# Mutating a nanobody against a DtxR family regulator

The nanobody covers a mostly helical surface of its target, a DtxR family transcriptional regulator from a Thermococci archaeon. Leucines and aromatic rings lie among charged side chains on this face of the protein.

Target sequence: MPVTHRLEDYLKAIFLLTLGGRVTRVKEISEALGVSRSTVTSALRTLSEKGLVKHEHYGYVELTPRGAELARALYERNKLLHVFLREILGVNEEVAERDACSMEHHLSAETLEKIKELVVEAMRKDNRRLSDLGPGEEGKVLRIVGHPIIKKKLLGMGITPGVKIRVERVAPLGDPIEVKAGGTLLSLRKEEADCIWVDQ

Starting nanobody: QVQLQESGGGLVQPGGSLRLSCAASGSISSFDVLGWYRQDPGKGRELVALIADFGKILYAGSVKGRFTISRDNAKNTVYLEMSSLKPEDTAVYYCNAIRLRSGFGVENFWGQGTQVTVSS

Predicted complex (target, then binder):
């Protein structure tokens, strides 16, 4: 049976409130989600009918094993989207939190799988920032992440995804960094090179 | 393993302020959930505030608008800024850190607690 996006928010909240073997109550869930206790009670009835929560003696609420499995998956989905927004798109923390919460209920399984593939590839430990490469090392540009002004400058210089870039010289303090990109010799500040992720 | 140590508790008058700190012996960036709980004598621990790895924050309704949880990953420290304190905030405050592991594994760490007393 499908679970609505509002019910998914309840599952995630209950998951967080019960981590480490704790129990929670209608009052705590109501406060955490900013909704009335009657609204929480109605949602819990529905979740109980779906076999996802137990509303036991003395008003305690806990997840069933099936409910905990689903809630953990929903939490990890939100975390995946947050990483995507922060690390691949360069969205600031507050906006990324808001947008991850908005997006998570409206994405198809196919879209989520594609996002997961991008995050996994981007987070591979052999991917490095250009600023981490020494003279003679080279890589293929994967993405540029950072302030829009810096991104626009780098793109205008011909540094785009897919371009091969080789570090030629690095000044003694690590700045500037001389690189060869697409056959052109360029000089980059360290903060600019920090924005360029490469695949070696 | 990770050890958590609270500080900043004490005696304060109603309406006063305190800042609790929780220093971790290792990196707090590895934890999925960091939080503060409190406990009255003879009662169970109750949530005060928690913060998830990606910035999601939950507060108990009784402290919302008065307390602020934050983290400083560089200092491996979690904070609880408490303002407009009331006698009912009197409790032992505990720092909590949770790391989710592959499968359904959960690592759960607690500090020793710090006393906060709001005297009327």
């Amino acid at each position: 049976m499908p679970v609505t996006h509002r019910l998914e928010d309840y599952l995630k909240a209950i998951f967080l409130l019960t981590l480490g073997g704790r129990v929670t109550r209608v009052k705590e869930i109501s406060e955490a989600l900013g909704v009335s206790r009657s609204t929480v009670t109605s949602a819990l009835r529905t979740l109980s009918e779906k076999g996802l929560v137990k509303h036991e003696h003395y008003g305690y609420v806990e997840l069933t094993p099936r409910g905990a499995e689903l809630a953990r998956a929903l939490y990890e989905r939100n975390k995946l989207l947050h990483v995507f927004l922060r690390e691949i798109l360069g969205v600031n923390e507050e906006v990324a939190e808001r947008d991850a919460c908005s997006m998570e209920h409206h994405l198809s399984a196919e879209t989520l799988e594609k996002i997961k593939e991008l995050v996994v590839e981007a987070m591979r430990k052999d991917n490095r920032r250009l600023s981490d490469l020494g003279p003679g090392e080279e890589g293929k540009v994967l993405r540029i992440v950072g302030h829009p002004i810096i991104k626009k400058k780098l793109l205008g210089m011909g540094i785009t995804p897919g371009v091969k870039i080789r570090v030629e010289r690095v000044a003694p303090l690590g700045d500037p960094i001389e690189v060869k990109a697409g056959g052109t010799l360029l000089s980059l500040r360290k903060e600019e090179a920090d924005c360029i992720w490469v695949d070696q | 393993q990770v050890q958590l140590q609270e500080s900043g508790g004490g005696l304060v008058q109603p309406g006063g302020s305190l800042r609790l700190s929780c220093a971790a012996s290792g990196s707090i960036s590895s934890f999925d959930v960091l939080g503060w709980y409190r406990q009255d004598p003879g009662k169970g621990r109750e949530l005060v505030a928690l913060i998830a790895d990606f910035g999601k924050i939950l507060y108990a309704g009784s402290v919302k608008g008065r307390f602020t949880i934050s983290r400083d990953n560089a200092k491996n420290t979690v904070y609880l800024e408490m303002s407009s304190l009331k006698p009912e905030d009197t409790a032992v405050y505990y720092c909590n850190a949770i790391r989710l592991r592959s499968g359904f594994g959960v690592e759960n760490f607690w500090g020793q607690g710090t006393q906060v007393t709001v005297s009327s």

Numbering is sequential along each chain and follows no antibody scheme. At the outset, the nanobody's CDR1 and CDR2 loops meet target K79, while CDR3 lies against target F15, L19, R72 and Y75. The structures are predictions, and every outcome comes from scoring their interfaces, with nothing measured. Each mutant is made from, and compared with, the best design so far, called the incumbent.

1. D32Q, in CDR1, is predicted to improve binding. The aspartate forms a salt bridge with target K79 and a backbone hydrogen bond to target Y75, whereas glutamine only grazes both. CDR3 also adjusts: binder F104 replaces L100 in packing against target R72, and binder N108 gains a hydrogen bond to the backbone of target L19. These gains may outweigh the local loss. The mutation is carried forward.

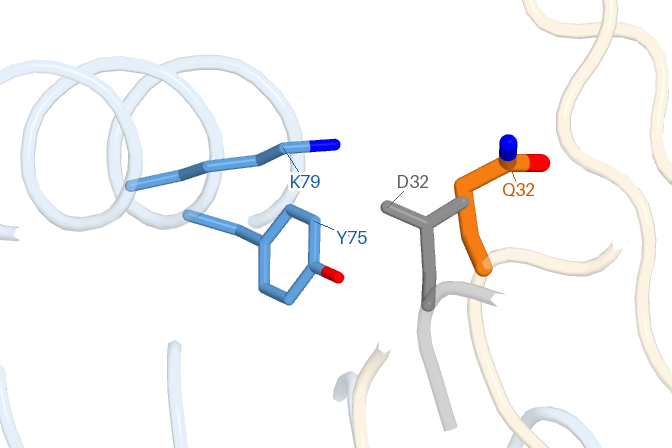
D32Q is shown with the old side chain in gray, the new one in orange, and target Y75 and K79 in blue. Only one of the repeated predictions is pictured each time, with dashes for its possible hydrogen bonds; some don't hold up in repeat predictions, and the text doesn't count them.

2. F54Y in CDR2 and F104G in CDR3 give a mutant that is superior by the score. Tyrosine keeps the ring against target Y75, K79 and H82, and its hydroxyl adds a hydrogen bond to target N78. Glycine gives up packing against target E69 and R72 but retains the backbone hydrogen bond to R72. This comparison cannot divide the credit, and both mutations are kept.

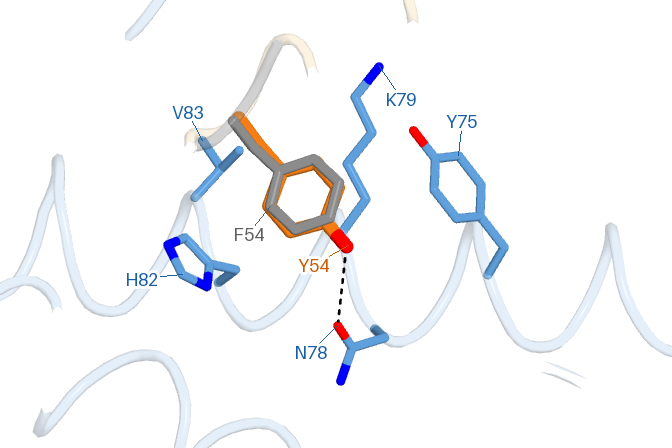
F54Y is shown among target Y75, N78, K79, H82 and V83.

3. S102R, in CDR3, is predicted to be very damaging. Serine lightly brushes target R72, while arginine finds no lasting partner. Two hydrogen bonds also disappear, from binder G105 to target R72 and from binder N108 to target L19. A long, positive side chain near another arginine may unsettle the loop.

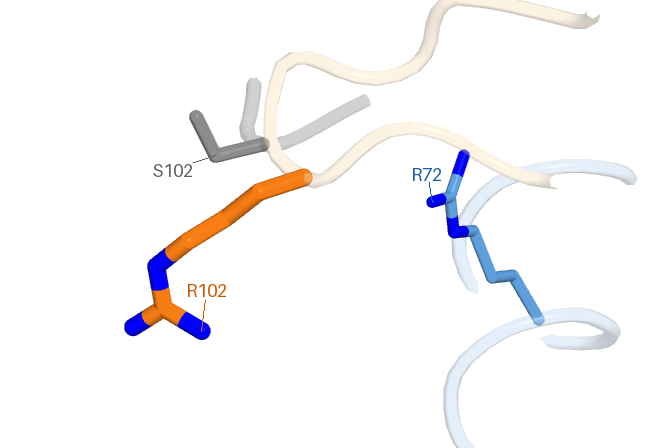
S102R is shown with target R72.

4. Combining S102R with G105Q, also in CDR3, is predicted to impair binding. The nanobody shifts, position 105 loses its backbone hydrogen bond to target R72, and both new residues make only glancing contact with that arginine. The penalty is smaller than for S102R alone, so the glutamine may compensate in part. The incumbent remains mutant 2.

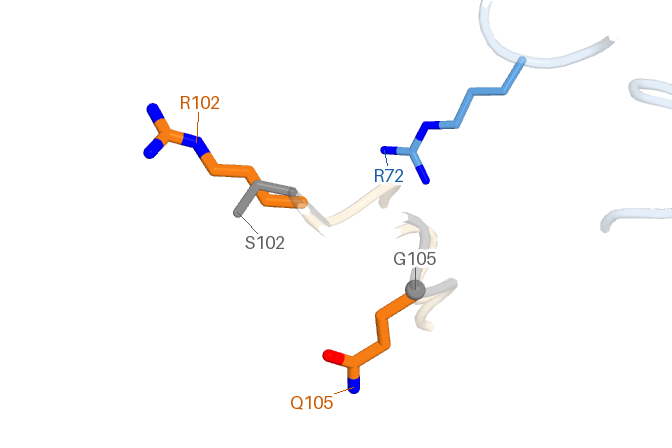
G105Q and S102R are shown with target R72.

5. The CDR3 pair L100G and G104S is far inferior by the score. In the incumbent, L100 rests against target F15 and Y75, and G104 makes a backbone hydrogen bond to target R72. The mutant cannot be placed reliably, so its contacts are unknown. Removing the leucine's hydrophobic bulk is a plausible cause, though the serine may contribute.

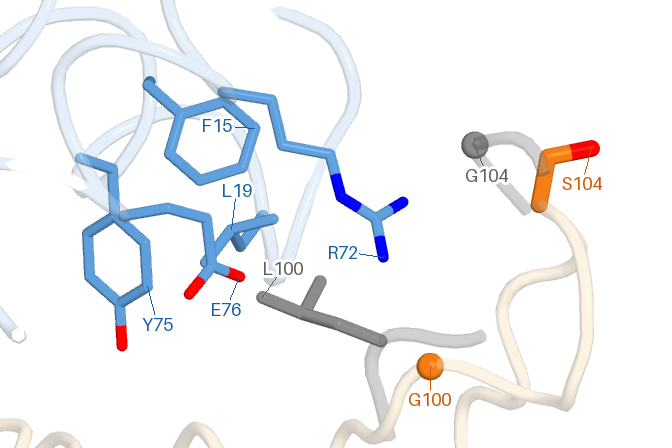
L100G and G104S are laid onto the earlier design's pose, with target F15, L19, R72, Y75 and E76.

6. Q32D in CDR1 and G105Q in CDR3 are together predicted to be advantageous. The restored aspartate recovers its salt bridge with target K79, Q105 keeps the backbone hydrogen bond to target R72, and binder L58 gains contact with target A32. Because removing this same aspartate is favorable in mutant 1, the salt bridge cannot simply take the credit. Both mutations enter the incumbent.

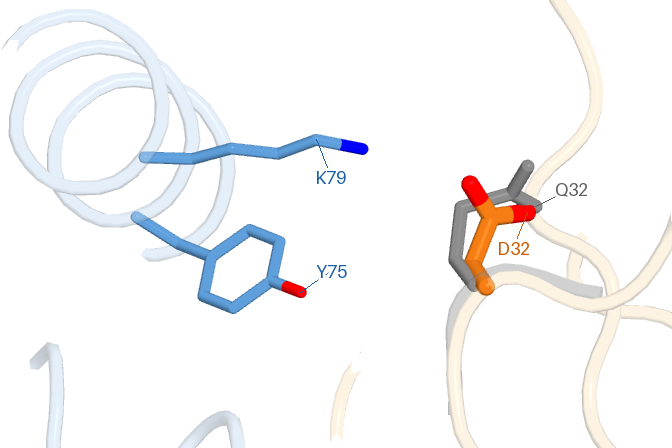
Q32D is shown beside target Y75 and K79.

7. D53E, in CDR2, is predicted to impair binding severely. Either acid forms a salt bridge with target K79, but in the mutant, binder L58 loses contact with target L17. Glutamate is one methylene longer, so preserving the charge pair may push neighboring residues out of position.

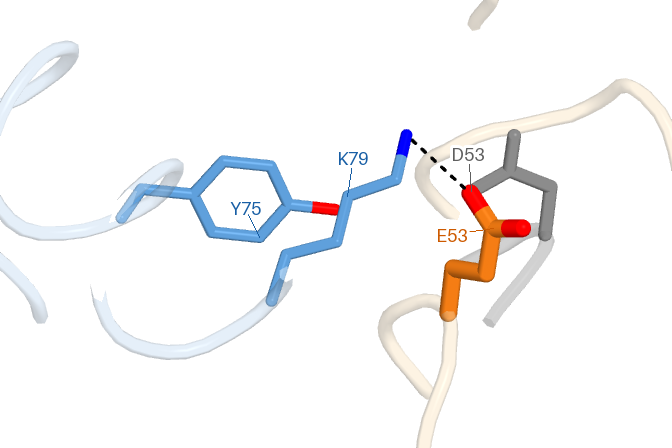
D53E is shown beside target Y75 and K79.

8. R101D, a charge reversal in CDR3, is predicted to be highly damaging. The arginine makes a backbone hydrogen bond to target R72, and with aspartate no dependable binding arrangement emerges. An acid might seem a natural partner for R72, and a backbone bond needs no particular side chain, so the contacts do not explain this result.

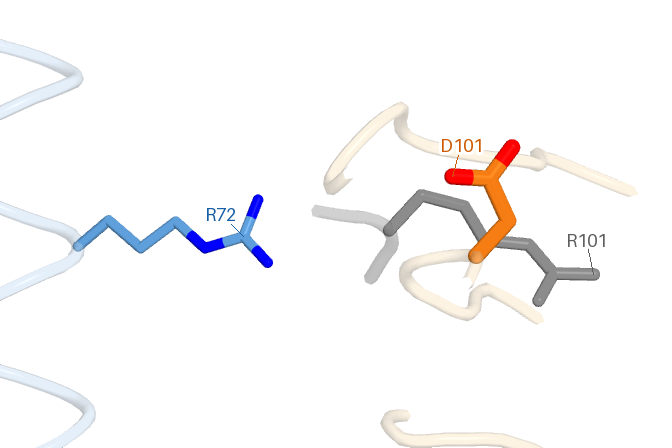
R101D is laid onto the earlier design's pose, with target R72.

9. L50D in CDR2 and N108H in CDR3 make a mutant that is much inferior by the score. In the incumbent, L50 lightly touches target L16, and N108 hydrogen-bonds to the backbone of target L19. The mutant's position on the target is uncertain. A charge beside a leucine could be costly, as could replacing the amide with a ring, and the two effects are not separated.

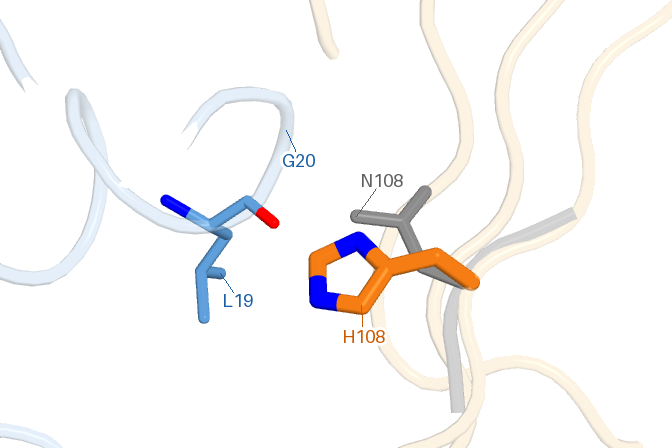
N108H is laid onto the earlier design's pose, with target L19 and G20.

10. L100P, in CDR3, is predicted to impair binding greatly. Leucine sits against the rings of target F15 and Y75, while the proline mutant yields no trustworthy placement. This single mutation shows that position 100 is sensitive. Proline has less reach and restricts the backbone, so it probably disturbs both packing and loop shape.

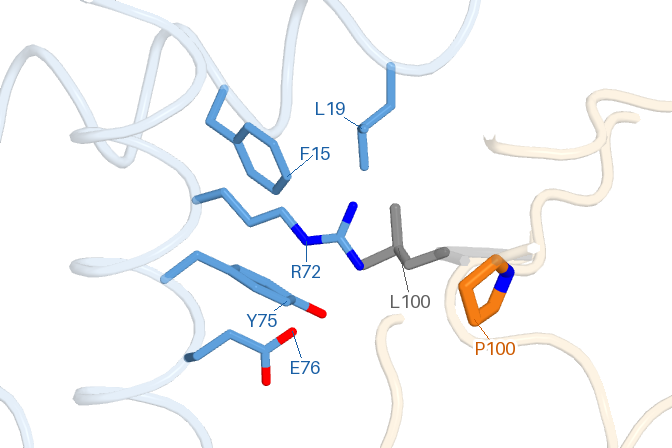
L100P is laid onto the earlier design's pose, with target F15, L19, R72, Y75 and E76.

11. I98V, at the base of CDR3, is superior by the score. Both branched, hydrophobic side chains lie against target L19. Valine is one carbon smaller and may fit more comfortably, although the contacts show no difference that accounts for the gain. This mutant becomes the incumbent.

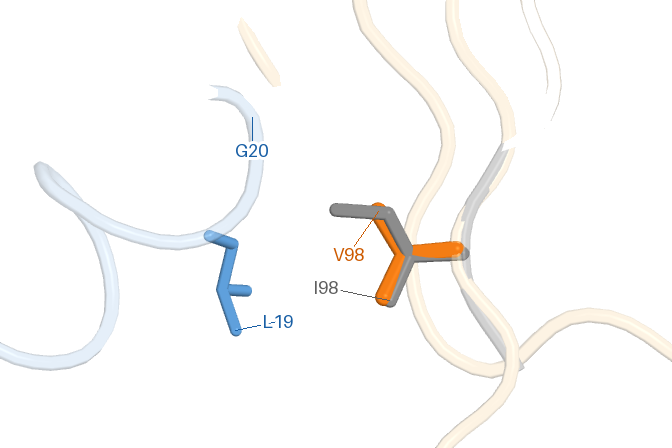
I98V is shown beside target L19 and G20.

12. Y54G in CDR2 with R101N in CDR3 is predicted to be damaging. The tyrosine's packing against target Y75, K79 and H82 is lost, along with the backbone hydrogen bond from position 101 to target R72. The nanobody docks differently, and neither new residue holds a consistent contact. The ring may help set the orientation, but either mutation could be responsible.

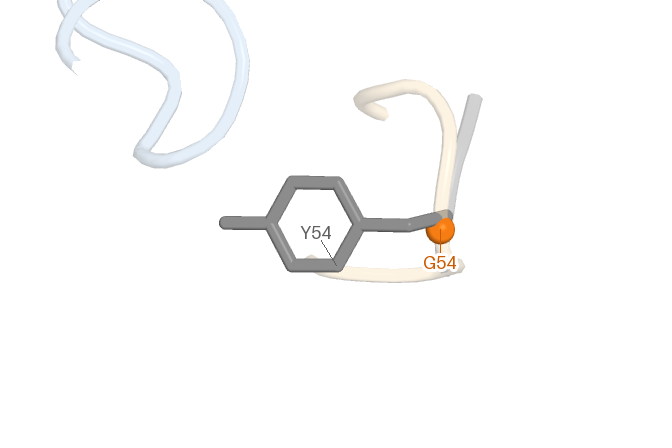
Y54G is shown with the old binder laid onto the new pose and no target residue close enough to draw.

13. For K56N, in CDR2, the prediction is sharply impaired binding. Lysine lays its long chain against target L16 and pairs its charge with target E97. The shorter, neutral asparagine instead hydrogen-bonds to target N78. Elsewhere, binder Y37 trades target G20 for R22, binder R45 also reaches R22, and binder A52 replaces Y54 against target Y75. These new contacts apparently cannot repay the losses.

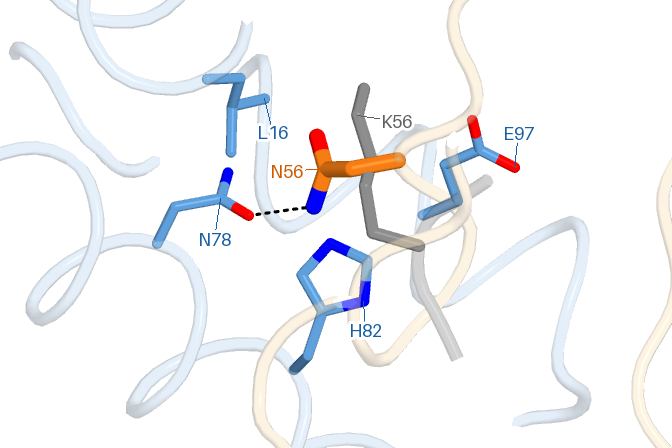
K56N is shown among target L16, N78, H82 and E97.

14. L58K in CDR2 and G104A in CDR3 are jointly predicted to be very damaging. The leucine covers a hydrophobic patch formed by target L16, L17 and A32. The mutant sits differently, with K58 hydrogen-bonded to the backbone of target G156 and position 104 moved from target R72 to P148 and K151. Lysine's charge probably suits the original patch poorly, though its effect is not isolated.

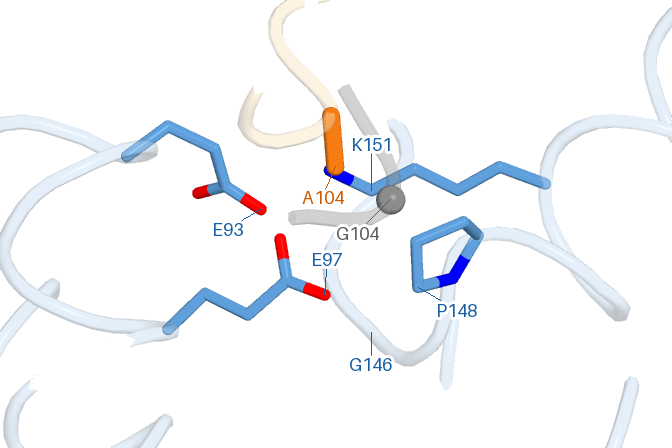
G104A is shown with the old binder laid onto the new pose, alongside target E93, E97, G146, P148 and K151.

15. G104F, which restores a starting CDR3 residue, is inferior by the score. Glycine only skims target R72, whereas phenylalanine presses against target E69 and R72, and binder Y54 regains a backbone hydrogen bond to target H82. More contact is not necessarily better. Glycine may permit a more favorable loop shape, or the ring may keep water from charged groups.

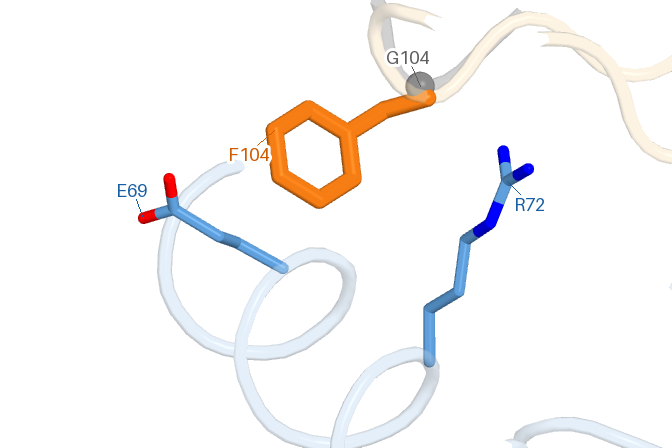
G104F is shown beside target E69 and R72.

16. K56A, in CDR2, is far inferior by the score. Alanine loses the packing against target L16 and the salt bridge with target E97, which it scarcely reaches. Binder D32 gains a backbone hydrogen bond to target Y75, but framework residues Y37 and W110 release target G20. As with K56N, the effect spreads, suggesting that lysine helps seat the whole nanobody.

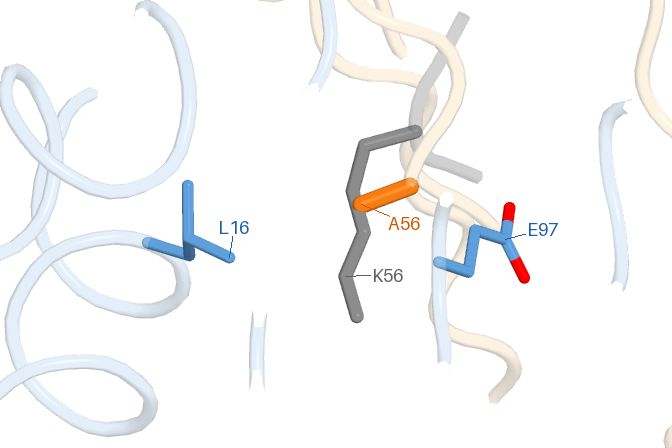
K56A is shown with target L16 and E97.

17. G104Y and N108T, both in CDR3, are predicted to impair binding. Tyrosine adds packing against target E69 and R72 and a hydrogen bond to E69. Threonine loses asparagine's hydrogen bond to the backbone of target L19 and only brushes L19 and G20. That loss may matter, but the ring is also suspect, given G104F.

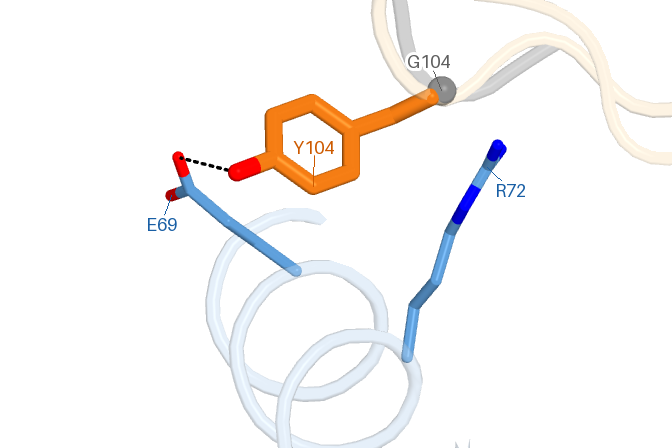
G104Y is shown beside target E69 and R72.

18. Y54I in CDR2 with L100F in CDR3 is predicted to be severely damaging. Isoleucine still meets target Y75 and K79 but misses H82. Phenylalanine keeps target F15 and Y75 and adds L19 and R72. Binder D53 gains a hydrogen bond to target Y75, while binder K56 loses its salt bridge with target E97. The redistributed bulk may tilt the interface, though neither mutation is tested alone.

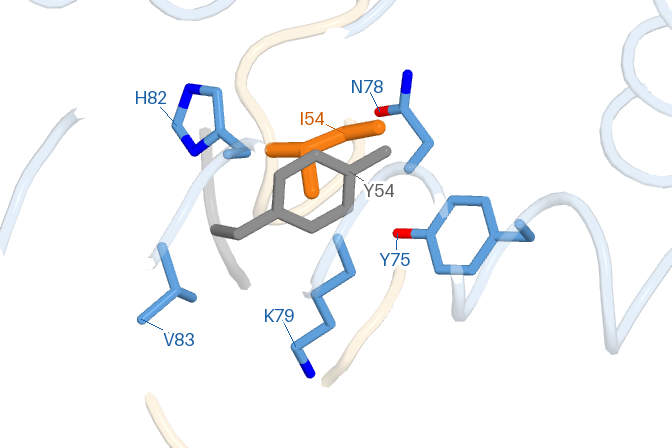
Y54I is shown among target Y75, N78, K79, H82 and V83.

The best design overall is mutant 11, which differs from the start by F54Y, I98V, F104G and G105Q. It is far superior to the starting nanobody by the score, and its interface is predicted with confidence.

Final nanobody: QVQLQESGGGLVQPGGSLRLSCAASGSISSFDVLGWYRQDPGKGRELVALIADYGKILYAGSVKGRFTISRDNAKNTVYLEMSSLKPEDTAVYYCNAVRLRSGGQVENFWGQGTQVTVSS

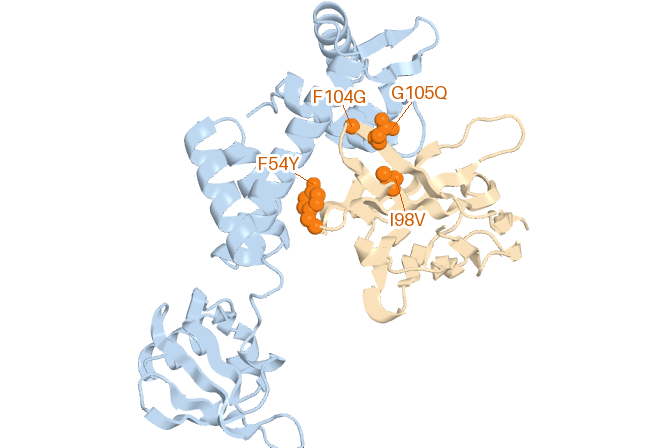
The final complex is shown with the target in pale blue, the binder in pale orange, and side chains that differ from the start as orange spheres.

Against this target, the predictions favor moderately sized hydrophobic side chains over the nonpolar surface: binder V33 and V98 on target L19, binder L50 and L58 around target L16, and binder L100 against target F15 and Y75. In CDR2 they favor a short acid at 53 for target K79 and a lysine at 56 spanning target L16 and E97. An aromatic ring at 54 that reaches target H82 also appears preferred, though the evidence comes from paired mutations. Binder D32 offers a second salt bridge to target K79, but its separate value is unclear.

Backbone hydrogen bonds complete the modelled interface, linking binder R101 and Q105 to target R72, binder N108 to target L19, and binder Y37 to target G20. Glycine is favored over a ring at binder position 104. The clearest things to avoid in the binder are a longer acid at 53, a short neutral residue at 56, proline at 100, aspartate at 101 and arginine at 102. With less certainty, the predictions also disfavor charges at binder positions 50 and 58, which face the target's leucines.